# Nanobody mutations against dTDP-4-dehydrorhamnose 3,5-epimerase

The target is dTDP-4-dehydrorhamnose 3,5-epimerase from Alteromonadales.

Target sequence: MSNPIAAEGLHLLQELEAAMRSRGLWSQTPPGAEALSSQAPFACDTLTFEQWLQFIFVPKLTALIEANEPLPGAMKILPMAQQSWRDTPDTQRVERVLARFDALYEEA

Starting nanobody, numbered sequentially along the chain: QVQLQESGGGLVQPGGSLRLSCAASGDIGRLSIMGWYRQSPGKQRELVATIMEIFGIYHVYSVKGRFTISRENAKNAWYLQMNSLKPEDTGVYYCHAETSSGTESWGQGTQVTVSS

Computed backbone of the complex, before any changes:
């Protein structure tokens, strides 16, 4: 049985990676293991917004969709991006993808 | 409706500390996002820190190592511990919440003033 919200979510994840790569925001090297570990929560606070997208947001959302787990009922990722990239030029393509995520998972 | 009430703001010297509290009440349901924003005079409201149910804690770069967001599991309350305060931290601090259904709520704000 198809799940159109899950299918669109996977599509948007692919578009997000492509947009971030095109803009040079996608890292070839992950942060250190301590920055990604739940065992070092203060280290998780050192990520830039683009690192948070690549190493926290994308993997967690991908895993939820692939496991057919309940998806988040609310997202406000676009405002985080607008603030984080206020002085970073040419981020509109990435921001448009994030707006689509916020819209996709906003349900009444 | 979810109602949010901030407390704990005030006047403090540079290097000092404050602890802000947000209490949620009303038709709360399940909160998926809990956060703190601030607004300095003449500037746009900006995110300070947030707790997301699925994605965890995020602090903006300018406050990392100085501010810590936390929540109390038994209550619909969350906190912002602010250490090593600087004059540029001056502003009105708002708590923010979203339910899992996407309903967004804001507090009325609490003033934080950091001056010598």
């Amino acid at each position: 049985m198809s799940n159109p919200i899950a299918a669109e979510g996977l599509h948007l994840l692919q578009e997000l990676e492509a947009a971030m790569r095109s803009r040079g925001l996608w890292s070839q090297t992950p942060p250190g293991a301590e920055a990604l570990s739940s065992q070092a929560p203060f280290a998780c606070d050192t990520l830039t917004f683009e690192q948070w997208l690549q190493f926290i947001f994308v993997p967690k959302l991908t895993a939820l969709i692939e496991a057919n787990e309940p998806l988040p009922g609310a997202m406000k990722i676009l405002p985080m991006a607008q603030q984080s990239w206020r002085d970073t030029p040419d981020t509109q393509r990435v921001e448009r993808v994030l707006a689509r995520f916020d819209a996709l998972y906003e349900e009444a | 409706q979810v109602q949010l009430q901030e407390s704990g703001g005030g006047l403090v010297q540079p290097g000092g500390s404050l602890r802000l509290s947000c209490a949620a009440s009303g038709d709360i349901g399940r909160l998926s996002i809990m956060g703190w924003y601030r607004q300095s005079p003449g500037k746009q409201r900006e995110l300070v820190a947030t707790i997301m149910e699925i994605f965890g804690i995020y602090h903006v770069y300018s406050v990392k190592g100085r501010f810590t967001i936390s929540r109390e599991n038994a209550k619909n309350a969350w906190y912002l511990q602010m250490n090593s305060l600087k004059p540029e931290d001056t502003g009105v601090y708002y708590c923010h919440a979203e339910t899992s259904s996407g309903t967004e709520s804001w507090g009325q704000g609490t003033q934080v003033t950091v001056s010598s």

All structures and binding effects described here are computed rather than measured.

## M52→F + Y58→F

On this prediction, M52→F + Y58→F would leave binding about the same, so the starting design remains the current lead. In the binder's CDR2, F52 keeps methionine's packing against target W52 and M80 and adds I77. Binder F58 meets target F49, W52 and M80 just as tyrosine does, suggesting that these contacts depend on the ring more than the hydroxyl.

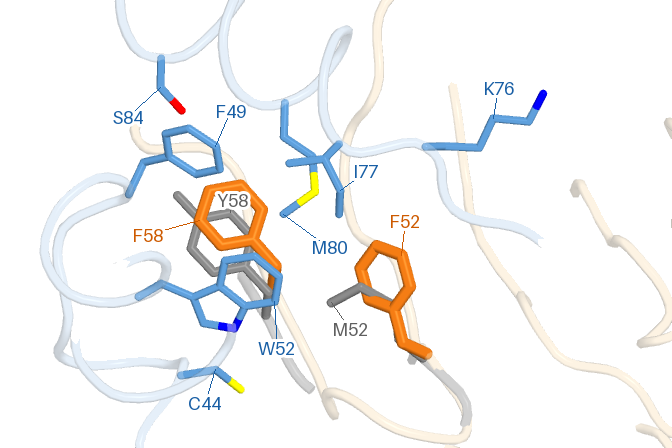
M52→F + Y58→F, with old side chains gray, new ones orange and target residues, including F49, W52, I77 and M80, blue. Each close-up shows one of several predicted models, with close polar atoms joined by dashes; the discussion ignores those that don't recur across predictions.

## S100→R + S101→R

The predicted binding verdict for S100→R + S101→R is steady, and the lead stays. In CDR3, binder S100 only grazes target G73 and A74, whereas the longer arginine hydrogen-bonds to the backbone of target L71. Position 101 has no lasting contact as either residue.

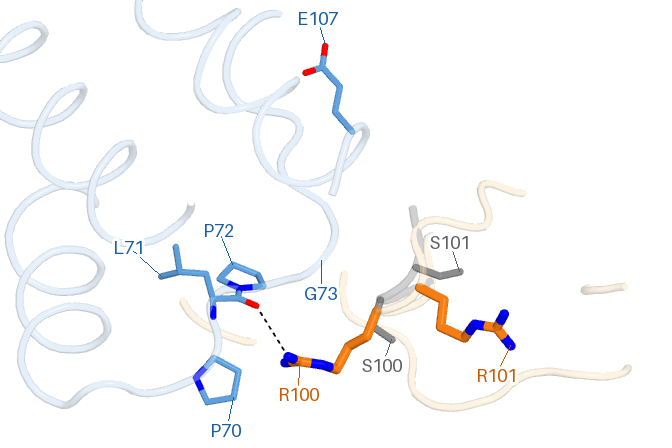
S100→R + S101→R beside target L71, P72, G73 and E107.

## S32→M + M52→L

If the binder takes on S32→M + M52→L, its engagement with the target is expected to be impaired, and the pair is dropped. In CDR1, binder position 32 loses its light touch on target A74, while L52 retains the packing on target W52 and M80. These small changes do not clearly explain the decline or assign it to either mutation.

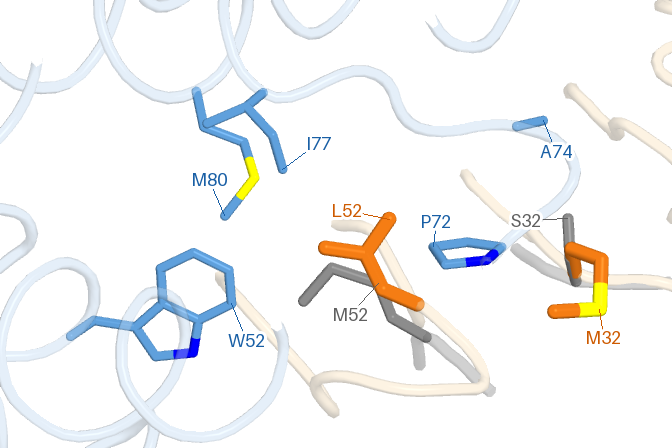
S32→M + M52→L with target W52, A74, I77 and M80.

## I57→F

Candidate I57→F is predicted to bind more loosely than the current lead and is set aside. The binder's CDR2 isoleucine only brushes target D45, and with phenylalanine the complex cannot be modelled reliably. A bulky ring may be hard to accommodate at this edge of the interface.

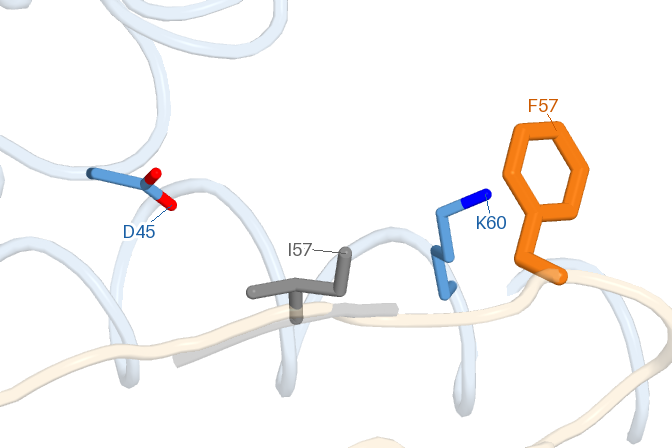
I57→F laid onto the earlier design's pose, near target D45 and K60.

## I57→T + S101→Y

On this prediction, I57→T + S101→Y would make little difference to binding, so neither is kept. Binder position 57 trades a marginal contact with target D45 for one with W52, and Y101 finds no consistent partner. Threonine is small and branched like isoleucine, which may explain why it is tolerated.

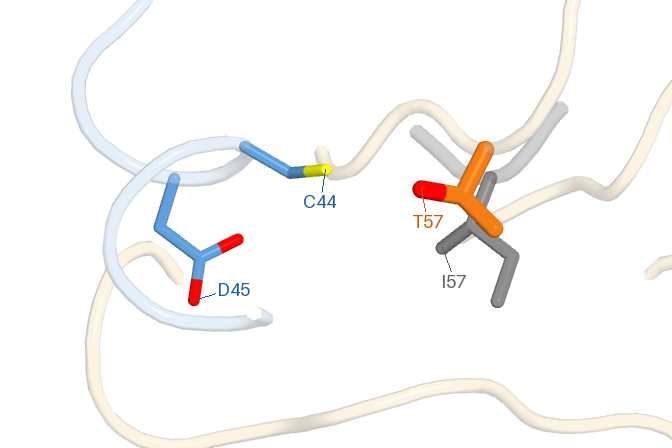
I57→T near target C44 and D45.

## F55→P + E104→T

For F55→P + E104→T, the predicted verdict is much worse binding, and the lead is unchanged. No dependable pose emerges. Binder F55, in CDR2, normally packs against target W52, F57, K60 and M75, while CDR3 residue E104 has no persistent contact. Proline removes the ring and constrains the backbone, making it the likelier cause, although the pair does not isolate it.

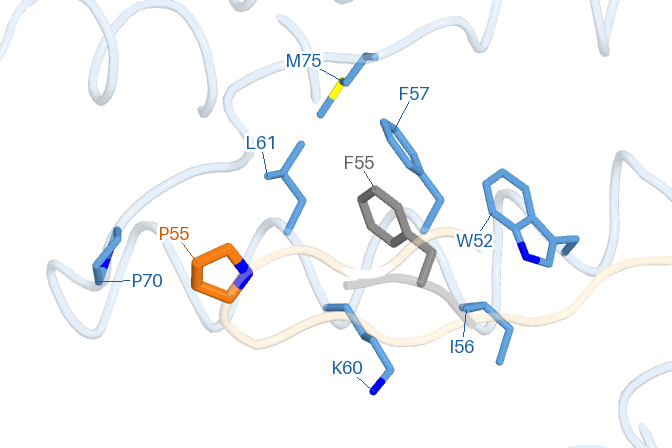
F55→P laid onto the earlier design's pose, among target W52, F57, K60 and M75.

## M52→F + S100→R

With M52→F + S100→R, engagement is expected to be enhanced, and this candidate becomes the current lead. Binder F52 extends its packing from target W52 and M80 to M75 and I77, and R100 again hydrogen-bonds to the target L71 backbone. Elsewhere, binder I33 gains packing on target K76, and binder E46 loses its packing on target Q83.

A broad ring plausibly covers this hydrophobic patch better than methionine. However, each mutation has already appeared in a neutral pair, so neither can take the credit alone.

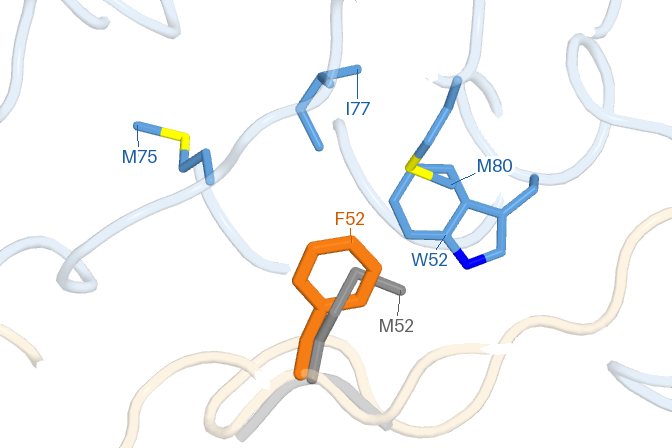
M52→F against target W52, M75, I77 and M80.

## F55→L + I57→Q

Candidate F55→L + I57→Q is predicted to bind far more loosely than the current lead and is discarded. It gives up the binder's well-packed F55 ring and puts a longer, polar side chain where I57 skims target C44 and W52. Without a trustworthy pose, the new contacts are unknown.

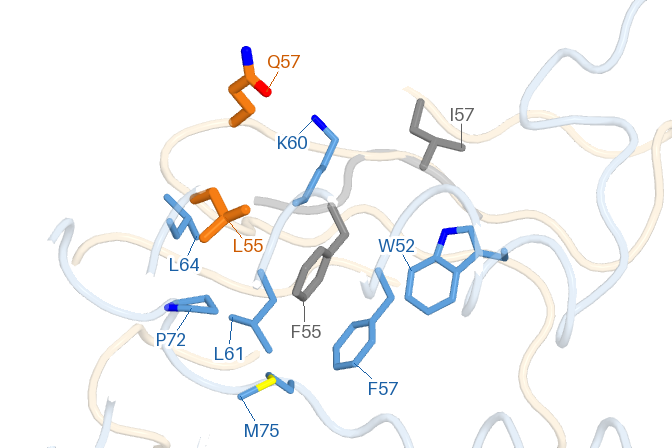
F55→L + I57→Q laid onto the earlier design's pose, with target W52, F57, K60 and M75.

## I54→S

On this prediction, I54→S would leave binding essentially unchanged, and the lead keeps isoleucine. In CDR2, binder I54 packs on target P72, whereas serine only grazes K60, L64 and P72. Meanwhile, binder R100 gains packing on target G73 and a backbone-to-backbone hydrogen bond with A74. Either the isoleucine contributes little or these gains offset its loss.

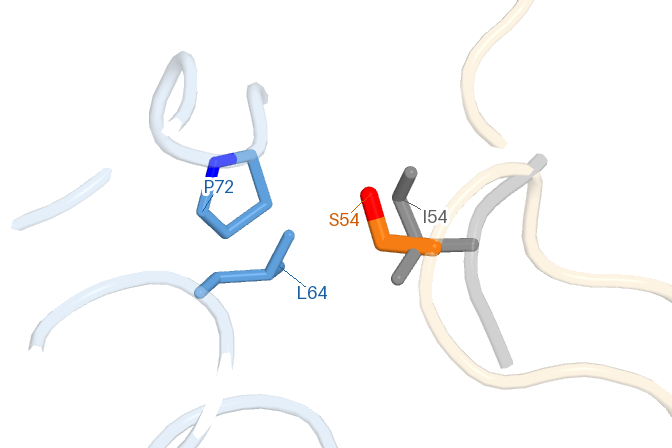
I54→S beside target L64 and P72.

## F55→L

The predicted verdict for F55→L alone is worsened binding, so it is not adopted. Leucine still packs on target F57 but loses W52, K60 and M75. Hydrophobicity alone therefore appears insufficient where a broad ring spans the site. The decline is smaller than with F55→L + I57→Q, suggesting that glutamine adds its own penalty.

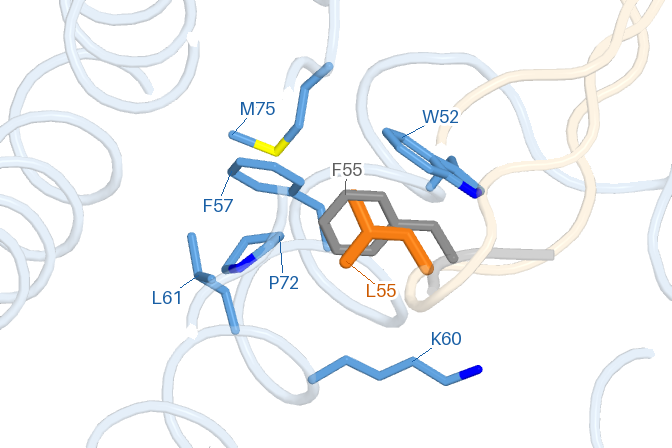
F55→L among target W52, F57, K60 and M75.

## I54→L

If the binder takes on I54→L, its engagement is expected to be impaired, and the lead stands. Both isomers pack on target P72, so the contacts do not explain the difference. Since serine is tolerated here, an awkward fit of leucine's branched tip is more plausible than a need for bulk.

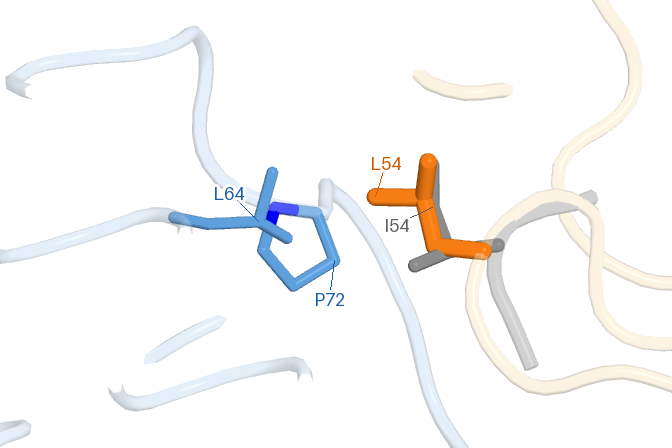
I54→L beside target L64 and P72.

## S32→E

Candidate S32→E is predicted to be on par with the current lead and is not carried forward. Binder S32 lightly touches target A74, and glutamate extends that glancing contact to P72 and G73. This stretch of target loop offers no positive side chain for the new charge to pair with.

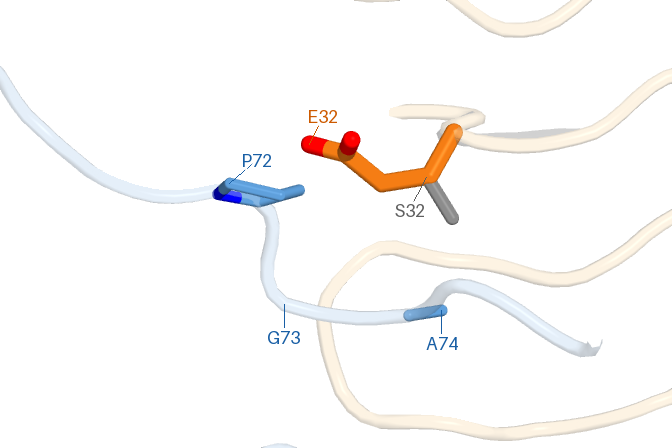
S32→E beside target P72, G73 and A74.

## F52→V + T99→V

On this prediction, F52→V + T99→V would make binding much weaker, and both are dropped. The candidate has no reliable pose. In the lead, binder F52 covers target W52, M75, I77 and M80, while T99 in CDR3 merely brushes target A74. Valine is probably too short to replace the ring, though a cost from T99→V cannot be excluded.

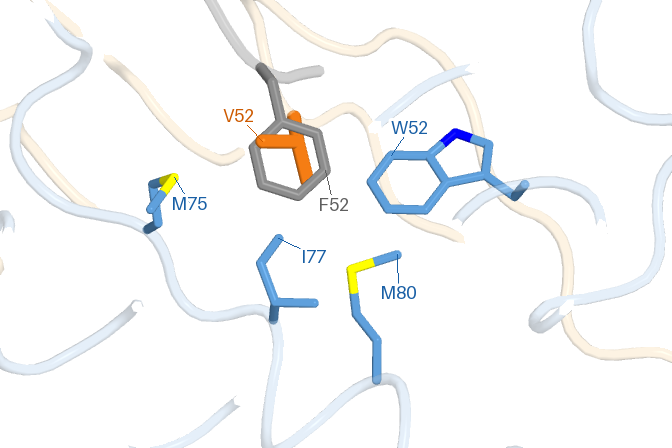
F52→V with target W52, M75, I77 and M80.

## F55→N

For F55→N, the predicted verdict is much worse binding, and phenylalanine stays. The complex can no longer be placed with confidence. Asparagine is both smaller and polar, so it probably cannot reproduce the packing on target W52, F57, K60 and M75, even to the limited extent that leucine does.

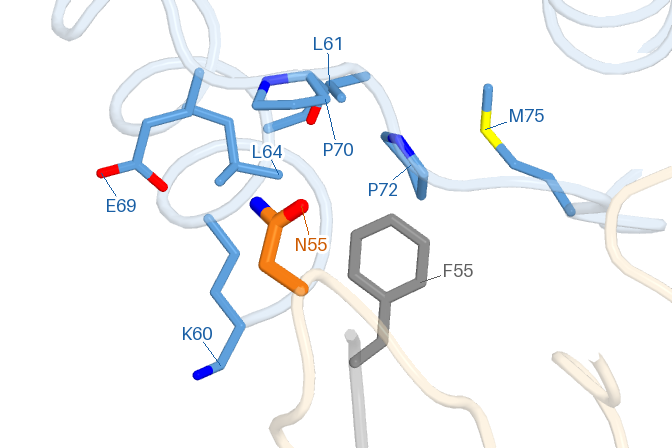
F55→N laid onto the earlier design's pose, near target K60, L61, P72 and M75.

## E98→V

With E98→V, engagement is expected to be enhanced, and the candidate becomes the current lead. In CDR3, binder E98 packs on target A74 and K76 and forms a salt bridge with K76. Valine keeps only the K76 packing, which binder E104 now joins. Binder R100 gains packing on target G73 and a backbone-to-backbone hydrogen bond with A74.

Burying a carboxylate may cost more than the salt bridge returns, while valine can rest against the lysine's hydrocarbon stem. The same R100 contacts appear with the neutral I54→S, so they are unlikely to be the whole explanation.

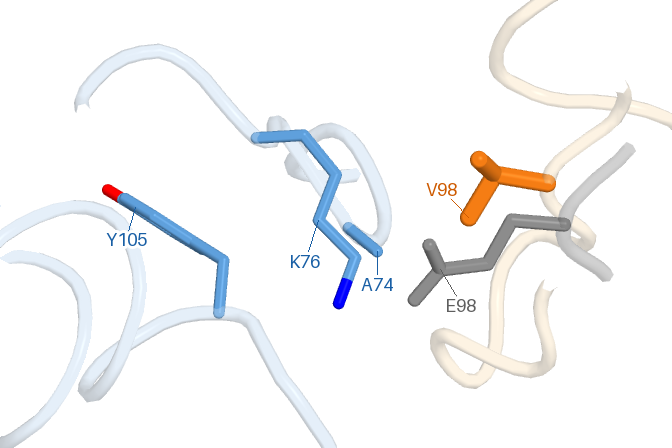
E98→V with target A74, K76 and Y105.

## I54→L in the V98 background

Candidate I54→L is predicted to bind more loosely than the current lead and is not kept. Here binder I54 only skims target K60, L64 and P72. Leucine packs on P72, as binder F55 now does too, but binder F52 loses target I77. Leucine may shift CDR2 unfavorably, although that loss does not accompany the earlier I54→L result.

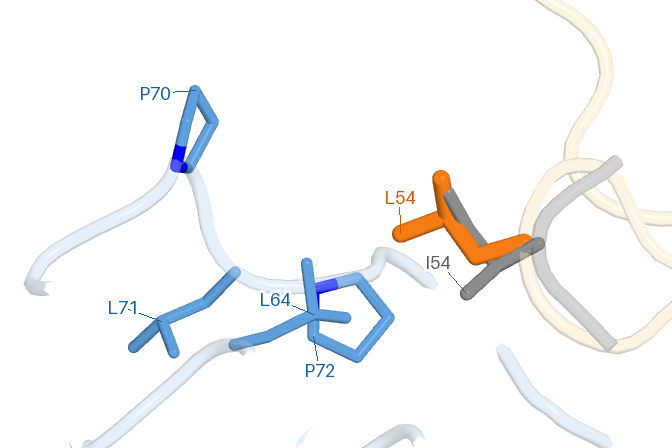
I54→L beside target L64, P70, L71 and P72.

## Final design

The best design carries M52→F + E98→V + S100→R. It is predicted to bind far better than the starting nanobody, with moderate confidence in the modelled interface.

Final sequence: QVQLQESGGGLVQPGGSLRLSCAASGDIGRLSIMGWYRQSPGKQRELVATIFEIFGIYHVYSVKGRFTISRENAKNAWYLQMNSLKPEDTGVYYCHAVTRSGTESWGQGTQVTVSS

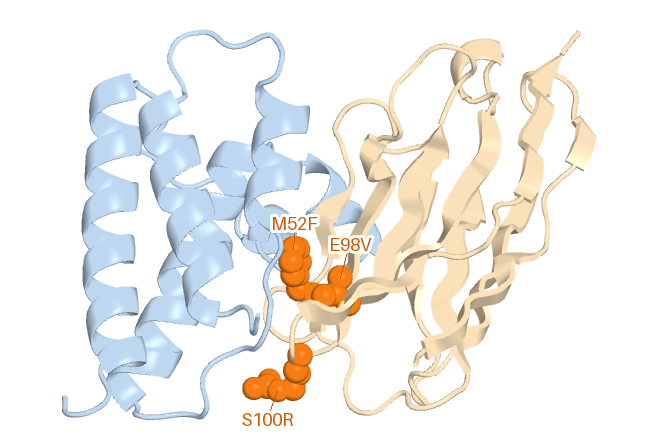
The final complex, with the target pale blue, the binder pale orange and the side chains that differ from the start as orange spheres.

## What the target favors

The predictions favor an aromatic CDR2 against the target's largely hydrophobic helical surface. Binder F55 has the clearest support, packing on target W52, F57, K60, L61 and M75. Binder F52 covers target W52, I77 and M80, though its benefit is seen only together with R100. Binder Y58 packs on target F49, W52 and M80, and phenylalanine appears tolerable there.

Along the target loop from L71 to K76, the predictions favor valine over glutamate at binder position 98, with R100 hydrogen-bonding to the loop's backbone. At the rim of the final model, binder H59 and K64 hydrogen-bond to target D45, and binder E46 forms a salt bridge with target R86, but these positions are untested.

The predictions argue against smaller or polar replacements for binder F55, leucine at 54 and phenylalanine at 57. From paired mutations only, they also caution against leucine or valine at 52 and glutamine at 57. The binder substitutions tried at 32 and 101 offer no predicted gain.